# Reading an antibody interface on nucleoside 2-deoxyribosyltransferase

A histidine on a helix offers a binder both a flat ring to lean against and a partner for hydrogen bonding. Such a residue lay within the site on our target, a bacterial nucleoside 2-deoxyribosyltransferase, and our binder was an antibody Fv. Every structure here was predicted and every verdict on binding was drawn from those predictions, with nothing measured.

The target sequence: MKRIYISGPMTGLPGLNYGAFHLTAHQLRALGYEVVNPAEKQSESEDLSWEEYLREDLQQMLTCDTIALLPGWQASKGAHLELHVAHRVGMQIVDVEQLHRQEIAQEVDHAQT

The starting antibody: VH: QVQLQESGPGLVKPSETLSLTCTVSGFSLKKSAIHWVRQAPGKGLEWLGVILYLGIAAYNTPFTSRLTISVDTSKNQFSLKLSSVTAADTAVYYCARFAKLSIDHWGQGTLVTVSS VL: EIVLTQSPDFQSVTPKEKVTITCRASQSVSVLFHWYQQKPDQSPKLLIKHIKILDSGIPSRFSGSGSGTDFTLTINSLEAEDAATYYCQQLGTDTVTFGQGTKLEIK

Predicted starting complex, target first:
């Protein structure tokens, strides 16, 4: 996996709005991944409808080989749709914690050599 | 070597704005984030927020209306502004580096006292 | 918000004793869970990262364990320089939070 799209809830959750997207994007970029973070686009966006945002997000997502799911994604209609499309087009599907565990395990193995 | 150094005024009057800087060296800003954490005298650690070198910041919920964190990458400086301060904002303020999924280095801290 | 509650708040200990400090989270937390040591008038120092991995230069008498909501820091044979306040910390599922701290003093 080289290019990761971050998917999850953006509204309606205290403390998990744009901050969770931005922290996760930073964490993954620091690990060497290319990251597409839809919250960065929305902070720059005009007043677009939900459908217009979704079209732009899907265009960005389809440039990625992996979708990474934030905690709480199950409550987001947009994340469900993104996951369904990602599955049908053959992207890798991971949750963010699983990706963190994998990277930590690789760091431990590398440090022991 | 990784270094973080906080600086700012030691005394701030109530209702004014607390302004601090954190000057950093010895590491890649692109692979790091800077967290701000404070500690009231005799109390525990309180997370204030985080900023990436691109200027994207996230704040602890109680501070979202009063706190601004920024960066000037040309100077390797991160700044914190906390408006409308009260005695409850008296604390030692730390900046700290987040890298490799942990906060692994802290500045020495700077005491800010809010007093008339 | 995830609340981290440490136990005990304070403990007076004898050198060479085994010391156990616990940290309980109000909800499940990720592997981004760490322990910090803070000596008087000093900055916090990373002690154990990712639940159980000792940071560079940390003596092997320190160990960490736990998962989900229950985490433990152990000092197997306490030394005088271990007198400090210890904080647990989580980052990942919400905001960054710290436990309230556990102060260890040498008897």
């Amino acid at each position: 996996m080289k290019r990761i799209y971050i998917s999850g809830p953006m509204t309606g959750l205290p403390g998990l709005n744009y901050g969770a997207f931005h922290l996760t994007a930073h964490q993954l970029r620091a690990l060497g991944y290319e990251v597409v973070n839809p919250a960065e686009k929305q902070s720059e966006s005009e007043d677009l409808s939900w459908e217009e945002y979704l079209r732009e997000d899907l265009q960005q997502m389809l440039t990625c080989d992996t979708i990474a799911l934030l905690p709480g994604w199950q409550a987001s209609k947009g994340a469900h749709l993104e996951l369904h499309v990602a599955h049908r087009v053959g992207m890798q599907i991971v949750d963010v914690e699983q990706l963190h565990r994998q990277e930590i395990a690789q760091e431990v193995d590398h440090a022991q050599t | 070597q990784v270094q973080l150094q906080e600086s700012g005024p030691g005394l701030v009057k109530p209702s004014e704005t607390l302004s601090l800087t954190c000057t950093v060296s010895g590491f890649s800003l692109k692979k790091s984030a800077i967290h701000w954490v404070r500690q009231a005298p005799g109390k525990g650690l309180e997370w204030l927020g985080v900023i990436l070198y691109l200027g994207i910041a996230a704040y602890n919920t109680p501070f979202t209306s009063r706190l601004t964190i920024s960066v000037d990458t040309s100077k390797n400086q991160f700044s914190l502004k906390l408006s409308s301060v009260t005695a409850a904002d008296t604390a030692v303020y730390y900046c700290a580096r987040f890298a490799k999924l942990s906060i692994d280095h802290w500045g020495q801290g700077t005491l800010v006292t809010v007093s008339s | 918000e995830i609340v981290l509650t440490q136990s005990p708040d304070f403990q007076s200990v004898t050198p060479k004793e085994k010391v156990t400090i616990t940290c309980r989270a109000s909800q499940s937390v990720s592997v981004l869970f760490h322990w910090y040591q803070q000596k008087p008038d000093q900055s916090p120092k990373l002690l154990i990262k990712h639940i159980k991995i000792l940071d560079s230069g940390i003596p092997s008498r320190f160990s960490g364990s736990g998962s989900g909501t229950d985490f433990t820091l152990t000092i197997n044979s306490l030394e005088a320089e271990d007198a400090a306040t210890y904080y647990c910390q989580q980052l990942g599922t919400d905001t960054v939070t710290f436990g309230q701290g556990t102060k260890l003093e040498i008897k």

Heavy-chain residues carry the prefix H:, light-chain residues carry L:, and target residues have no prefix. Numbering runs sequentially along each chain. Each step was compared with the parent sequence, meaning the best design up to that point.

## 1. H:F98E

We began with H:F98E in CDR-H3, and its predicted effect was unfavorable for binding. The phenylalanine had rested against target H26 and Q27, whereas with glutamate the antibody could not be placed reliably. A charged group was probably a poor replacement for that broad, nonpolar ring.

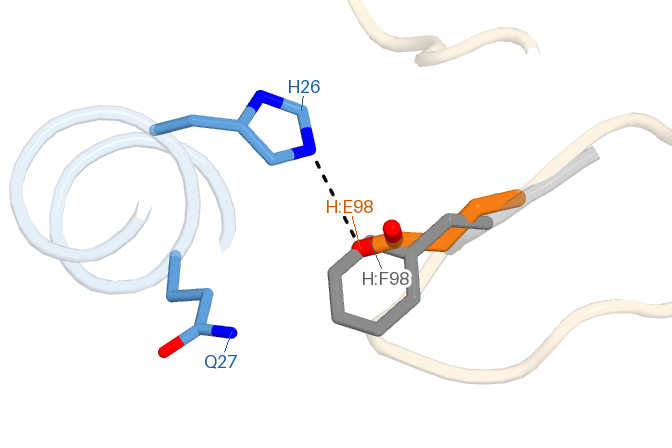
H:F98E beside H26 and Q27, with the old side chain in gray, the new one in orange and target residues in blue. Each close-up shows one of several predicted models, with close polar atoms joined by dashes; the text goes by what most predictions agree on, which may be fewer bonds.

## 2. L:S30Y

Put simply, L:S30Y in CDR-L1 made the modelled binder stick far less tightly. The small serine had sat against E97, and the tyrosine variant gave no trustworthy complex. The ring may have been too bulky for the space.

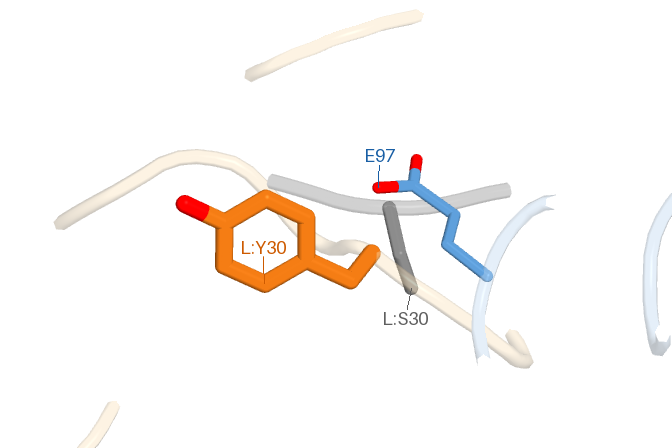
L:S30Y beside target E97.

## 3. H:A33L

With H:A33L in CDR-H1, what we saw was steady predicted binding. Alanine had touched H26 and hydrogen-bonded to it through the backbone, while leucine found no consistent partner. That contact was apparently dispensable, but the parent sequence kept its alanine.

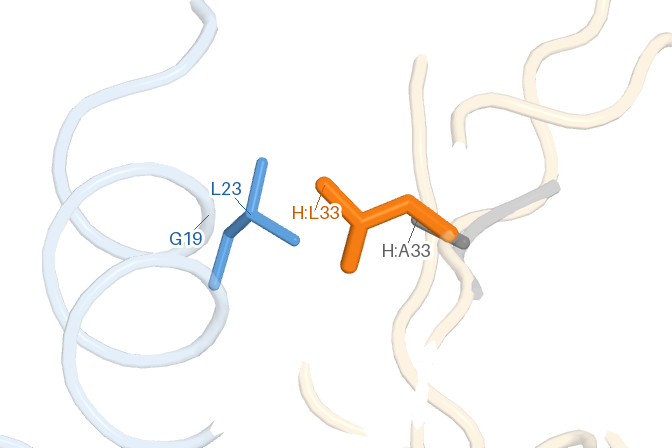
H:A33L near target G19 and L23, with the old binder laid onto the new pose.

## 4. H:F98V

For H:F98V, the computed effect was unfavorable for binding. Where phenylalanine had reached H26 and Q27, valine only grazed H26. H:I56 also lost E40, and H:L101 lost I104. Hydrophobicity alone seemed insufficient here, suggesting that the ring's size and shape mattered.

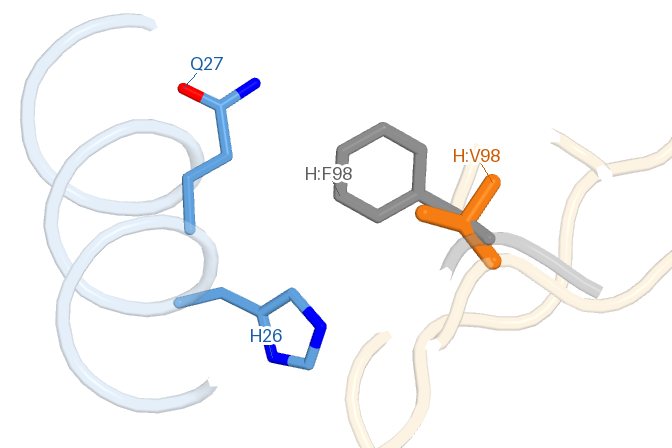
H:F98V beside target H26 and Q27.

## 5. H:K100R

H:K100R in CDR-H3 made the binder stick more tightly in the prediction. Lysine had scarcely reached E107, but arginine lay against it and formed a salt bridge, plausibly helped by its broad guanidinium group. Backbone hydrogen bonds also appeared from H:I56 to H26 and from L:T93 to A20, although H:A33 stopped leaning on H26. This variant became the parent sequence.

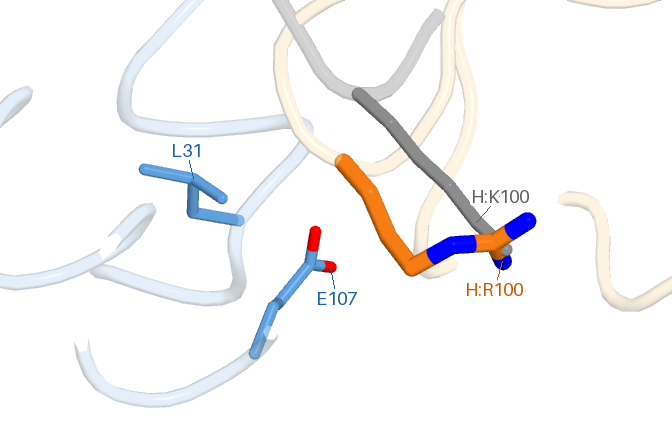
H:K100R with target L31 and E107.

## 6. H:F98Q and L:V31I

When H:F98Q came in with L:V31I in CDR-L1, we saw looser predicted binding. Phenylalanine, by then against Q27 and A30, gave way to a glutamine that merely brushed L23, H26 and Q27. The isoleucine kept valine's contacts with R101 and I104. The antibody shifted toward H22, and H:I56 lost its hydrogen bond to H26. Losing the ring would fit the earlier results, but neither substitution was tested alone.

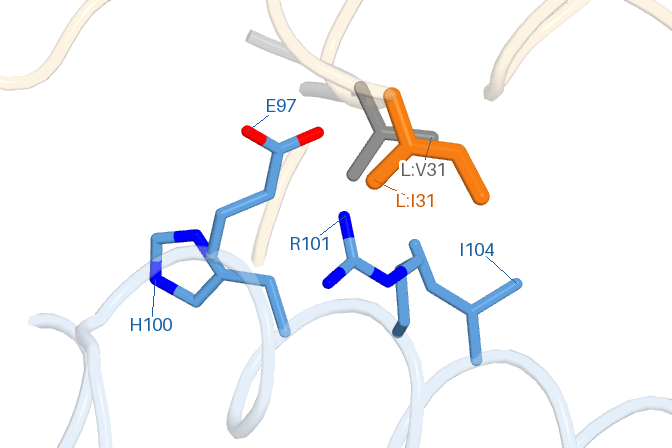
L:V31I among target E97, H100, R101 and I104.

## 7. H:I51Q

Next came H:I51Q in CDR-H2, with an unfavorable effect on modelled binding. Isoleucine had only skimmed H26, and glutamine held no lasting contact. Yet the antibody moved: H:V50 left H26, H:I56 lost its hydrogen bond there, and H:L52 exchanged R29 for H22. The isoleucine may have supported the loop from within.

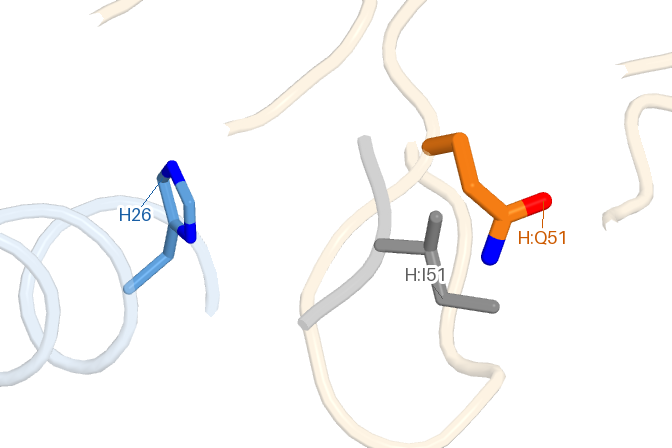
H:I51Q near target H26.

## 8. H:A99Y

In short, H:A99Y in CDR-H3 was predicted to make the binder hold less tightly. Neither residue consistently touched the target, but neighboring H:R100 lost its salt bridge to E107, and L:T93 lost its backbone hydrogen bond to A20. The added bulk perhaps disturbed the surrounding loops.

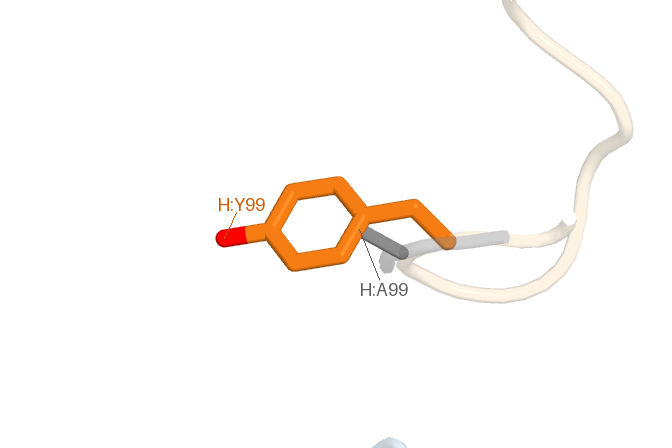
H:A99Y, with no target residue close enough to be drawn.

## 9. H:L54T and H:R100K

Introducing H:L54T in CDR-H2 together with H:R100K gave tighter computed binding. Neither leucine nor threonine at heavy position 54 had a stable target contact, and the return to lysine gave up the E107 salt bridge. The antibody settled differently: H:S32 gained a backbone hydrogen bond to H26 as H:I56 lost its own, while H:V50 and H:L52 gained L23 and released H26 and R29, respectively.

Since arginine had beaten lysine in step 5, the threonine was the likelier contributor, perhaps acting through loop shape, though this step did not separate them. Both substitutions entered the parent sequence.

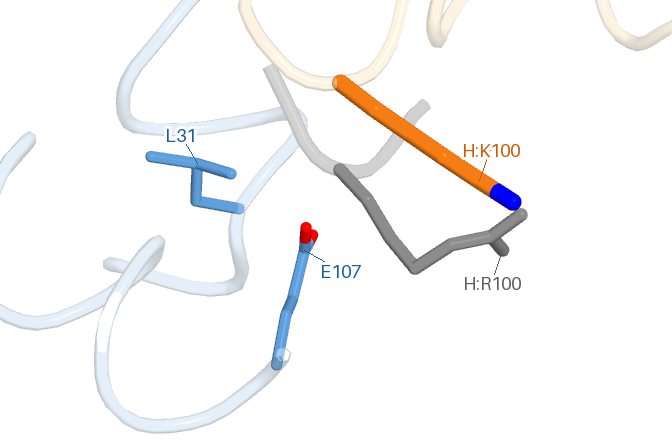
H:R100K with target L31 and E107.

## 10. L:K52S

The expected effect of L:K52S in CDR-L2 was neutral for binding. Neither side chain engaged the target with any regularity, which probably explained why removing the charge mattered so little. The parent sequence retained lysine.

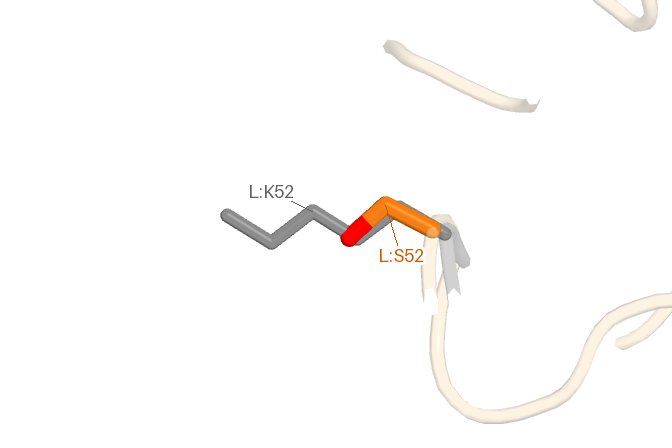
L:K52S, with no target residue near enough to be shown.

## 11. H:Y53F

Put simply, H:Y53F in CDR-H2 loosened the binder's predicted grip. Tyrosine had leaned on H26, whereas phenylalanine made no persistent contact, and L:T93 also slipped from A20. Only a hydroxyl distinguishes these side chains, so that group may have helped position the ring.

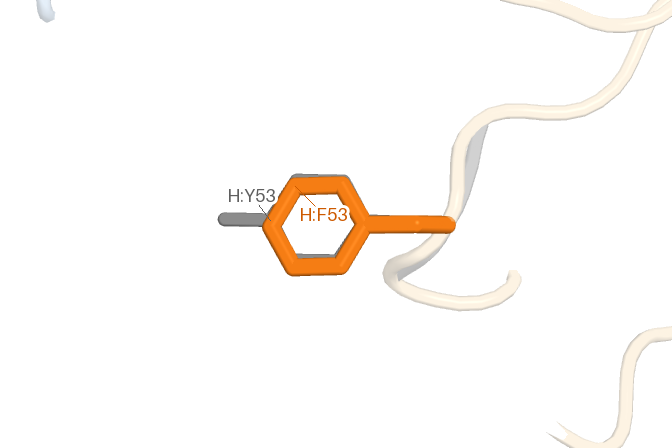
H:Y53F, with the old binder laid onto the new pose and no target residue close enough to be drawn.

## 12. L:D94T

With L:D94T in CDR-L3, what we saw was tighter modelled binding. Aspartate had touched A20, while threonine reached both A20 and L23, and H:L101 gained L31. An uncharged side chain bearing a methyl group plausibly suited this nonpolar patch better than a carboxylate did. The substitution was carried forward.

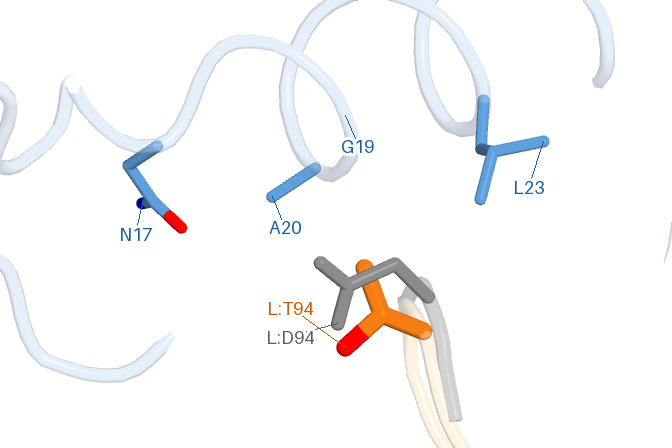
L:D94T among target N17, G19, A20 and L23.

## 13. H:L101I

For H:L101I in CDR-H3, the predicted effect on binding was unfavorable. Leucine had spanned both helical stretches of the site, touching Q27 and L31 on one and H100, E103 and I104 on the other. Isoleucine kept only the latter group, presumably because branching nearer the backbone changed its reach. H:K100 picked up L31 and a backbone hydrogen bond to Q27, apparently without making up the loss.

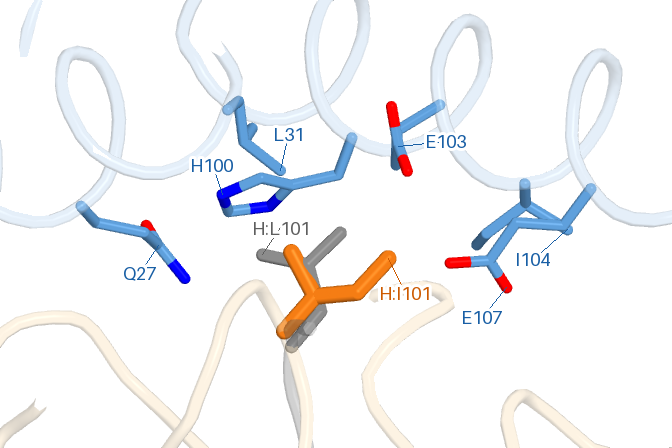
H:L101I among target Q27, L31, H100, E103, I104 and E107.

## 14. L:S30Y and L:H50L

Together, L:S30Y and the CDR-L2 substitution L:H50L made the modelled binder stick far less tightly. Serine had met E97 and histidine had met I104, but no dependable arrangement emerged for the variant. The tyrosine alone had done similar damage in step 2, so we could not judge the leucine.

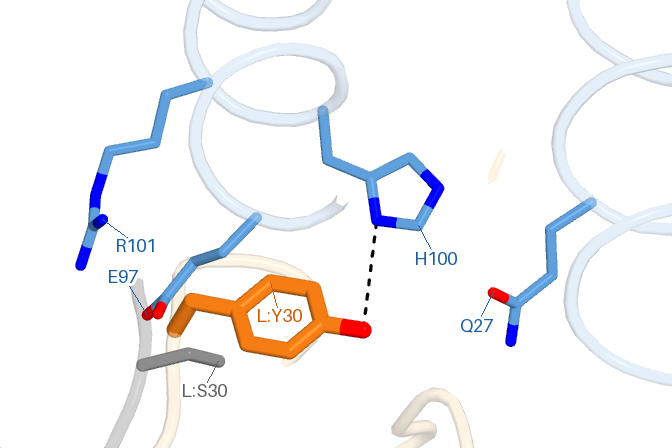
L:S30Y with target Q27, E97, H100 and R101.

## 15. L:L32S and L:K49R

When L:L32S in CDR-L1 arrived with the framework substitution L:K49R, we saw much looser predicted binding. Serine kept only a trace of leucine's contact with target H100, while arginine formed a salt bridge to E107, which lysine had hardly reached. Elsewhere, H:L101 lost Q27, L:T94 lost L23, and L:V31 lost its backbone hydrogen bond to E97. These losses may have outweighed the new charge pair, though neither substitution could be blamed alone.

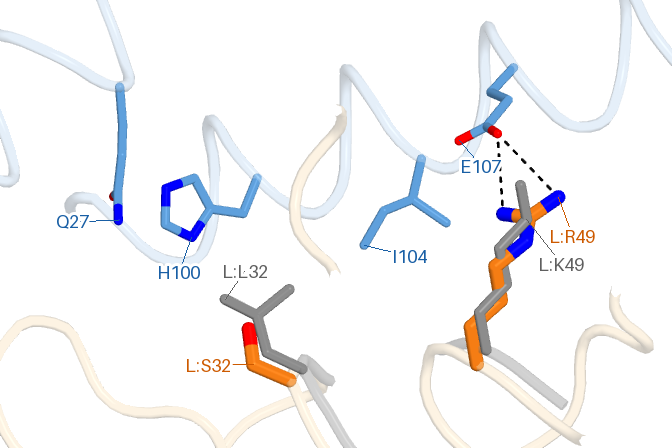
L:L32S and L:K49R with target Q27, H100, I104 and E107.

## 16. L:H50D

The computed effect of L:H50D was unfavorable for binding. Aspartate preserved histidine's contact with I104 and added a salt bridge to R101. L:V31 and L:L32 also gained interactions with R101, but L:S30 left E97, L:V31 traded its hydrogen bond to E97 for simple contact, and H:L101 lost Q27. That rearrangement, or the cost of stripping water from a carboxylate, may have exceeded the gain.

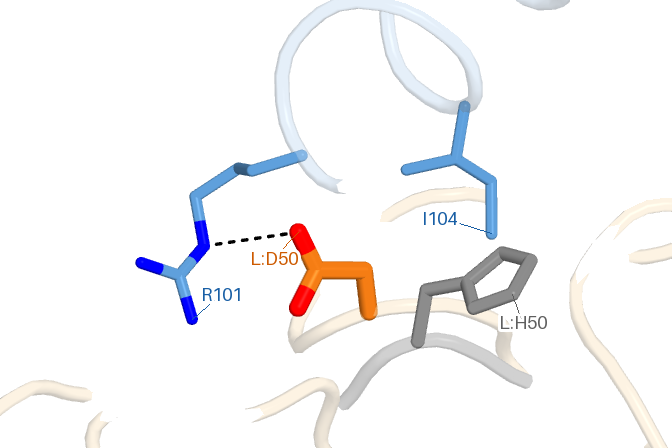
L:H50D beside target R101 and I104.

## What this target wanted from a binder

The best design came from step 12, and its predicted binding was far better than that of the start. It differed only by H:L54T and L:D94T, since heavy position 100 had returned to lysine.

Its sequence: VH: QVQLQESGPGLVKPSETLSLTCTVSGFSLKKSAIHWVRQAPGKGLEWLGVILYTGIAAYNTPFTSRLTISVDTSKNQFSLKLSSVTAADTAVYYCARFAKLSIDHWGQGTLVTVSS VL: EIVLTQSPDFQSVTPKEKVTITCRASQSVSVLFHWYQQKPDQSPKLLIKHIKILDSGIPSRFSGSGSGTDFTLTINSLEAEDAATYYCQQLGTTTVTFGQGTKLEIK

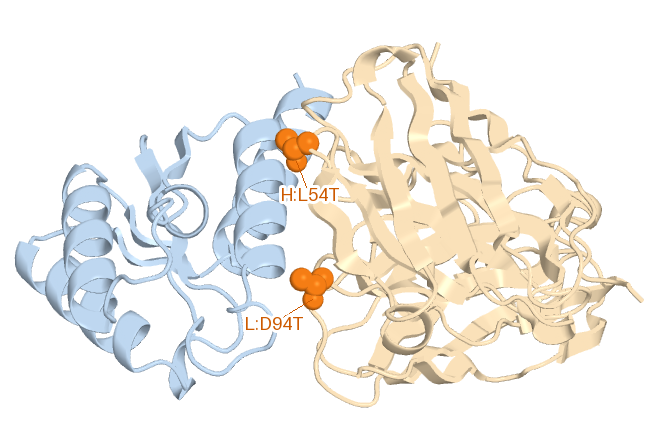
The whole final complex, with the target in pale blue, the binder in pale orange and the side chains that differ from the start as orange spheres.

The predictions favored a binder that lay across both helical stretches, as this confidently modelled interface did. In CDR-H3, they preferred the aromatic H:F98 against Q27 and the leucine shape of H:L101 bridging the helices. Around H26, they favored tyrosine at H:Y53, accompanied by H:L52 and a backbone hydrogen bond from H:S32. At A20 and L23, the small, uncharged L:T94 did better than an acid. Along E97 to I104, the favored design kept a small L:S30, nonpolar L:V31 and L:L32, and histidine at L:H50.

The predictions argued against bulky rings in place of L:S30 or H:A99, against giving up the ring of H:F98, and against a polar replacement for H:I51, although it hardly met the target. New salt bridges accompanied both better and worse outcomes, so the models gave little reason to sacrifice a close fit for one.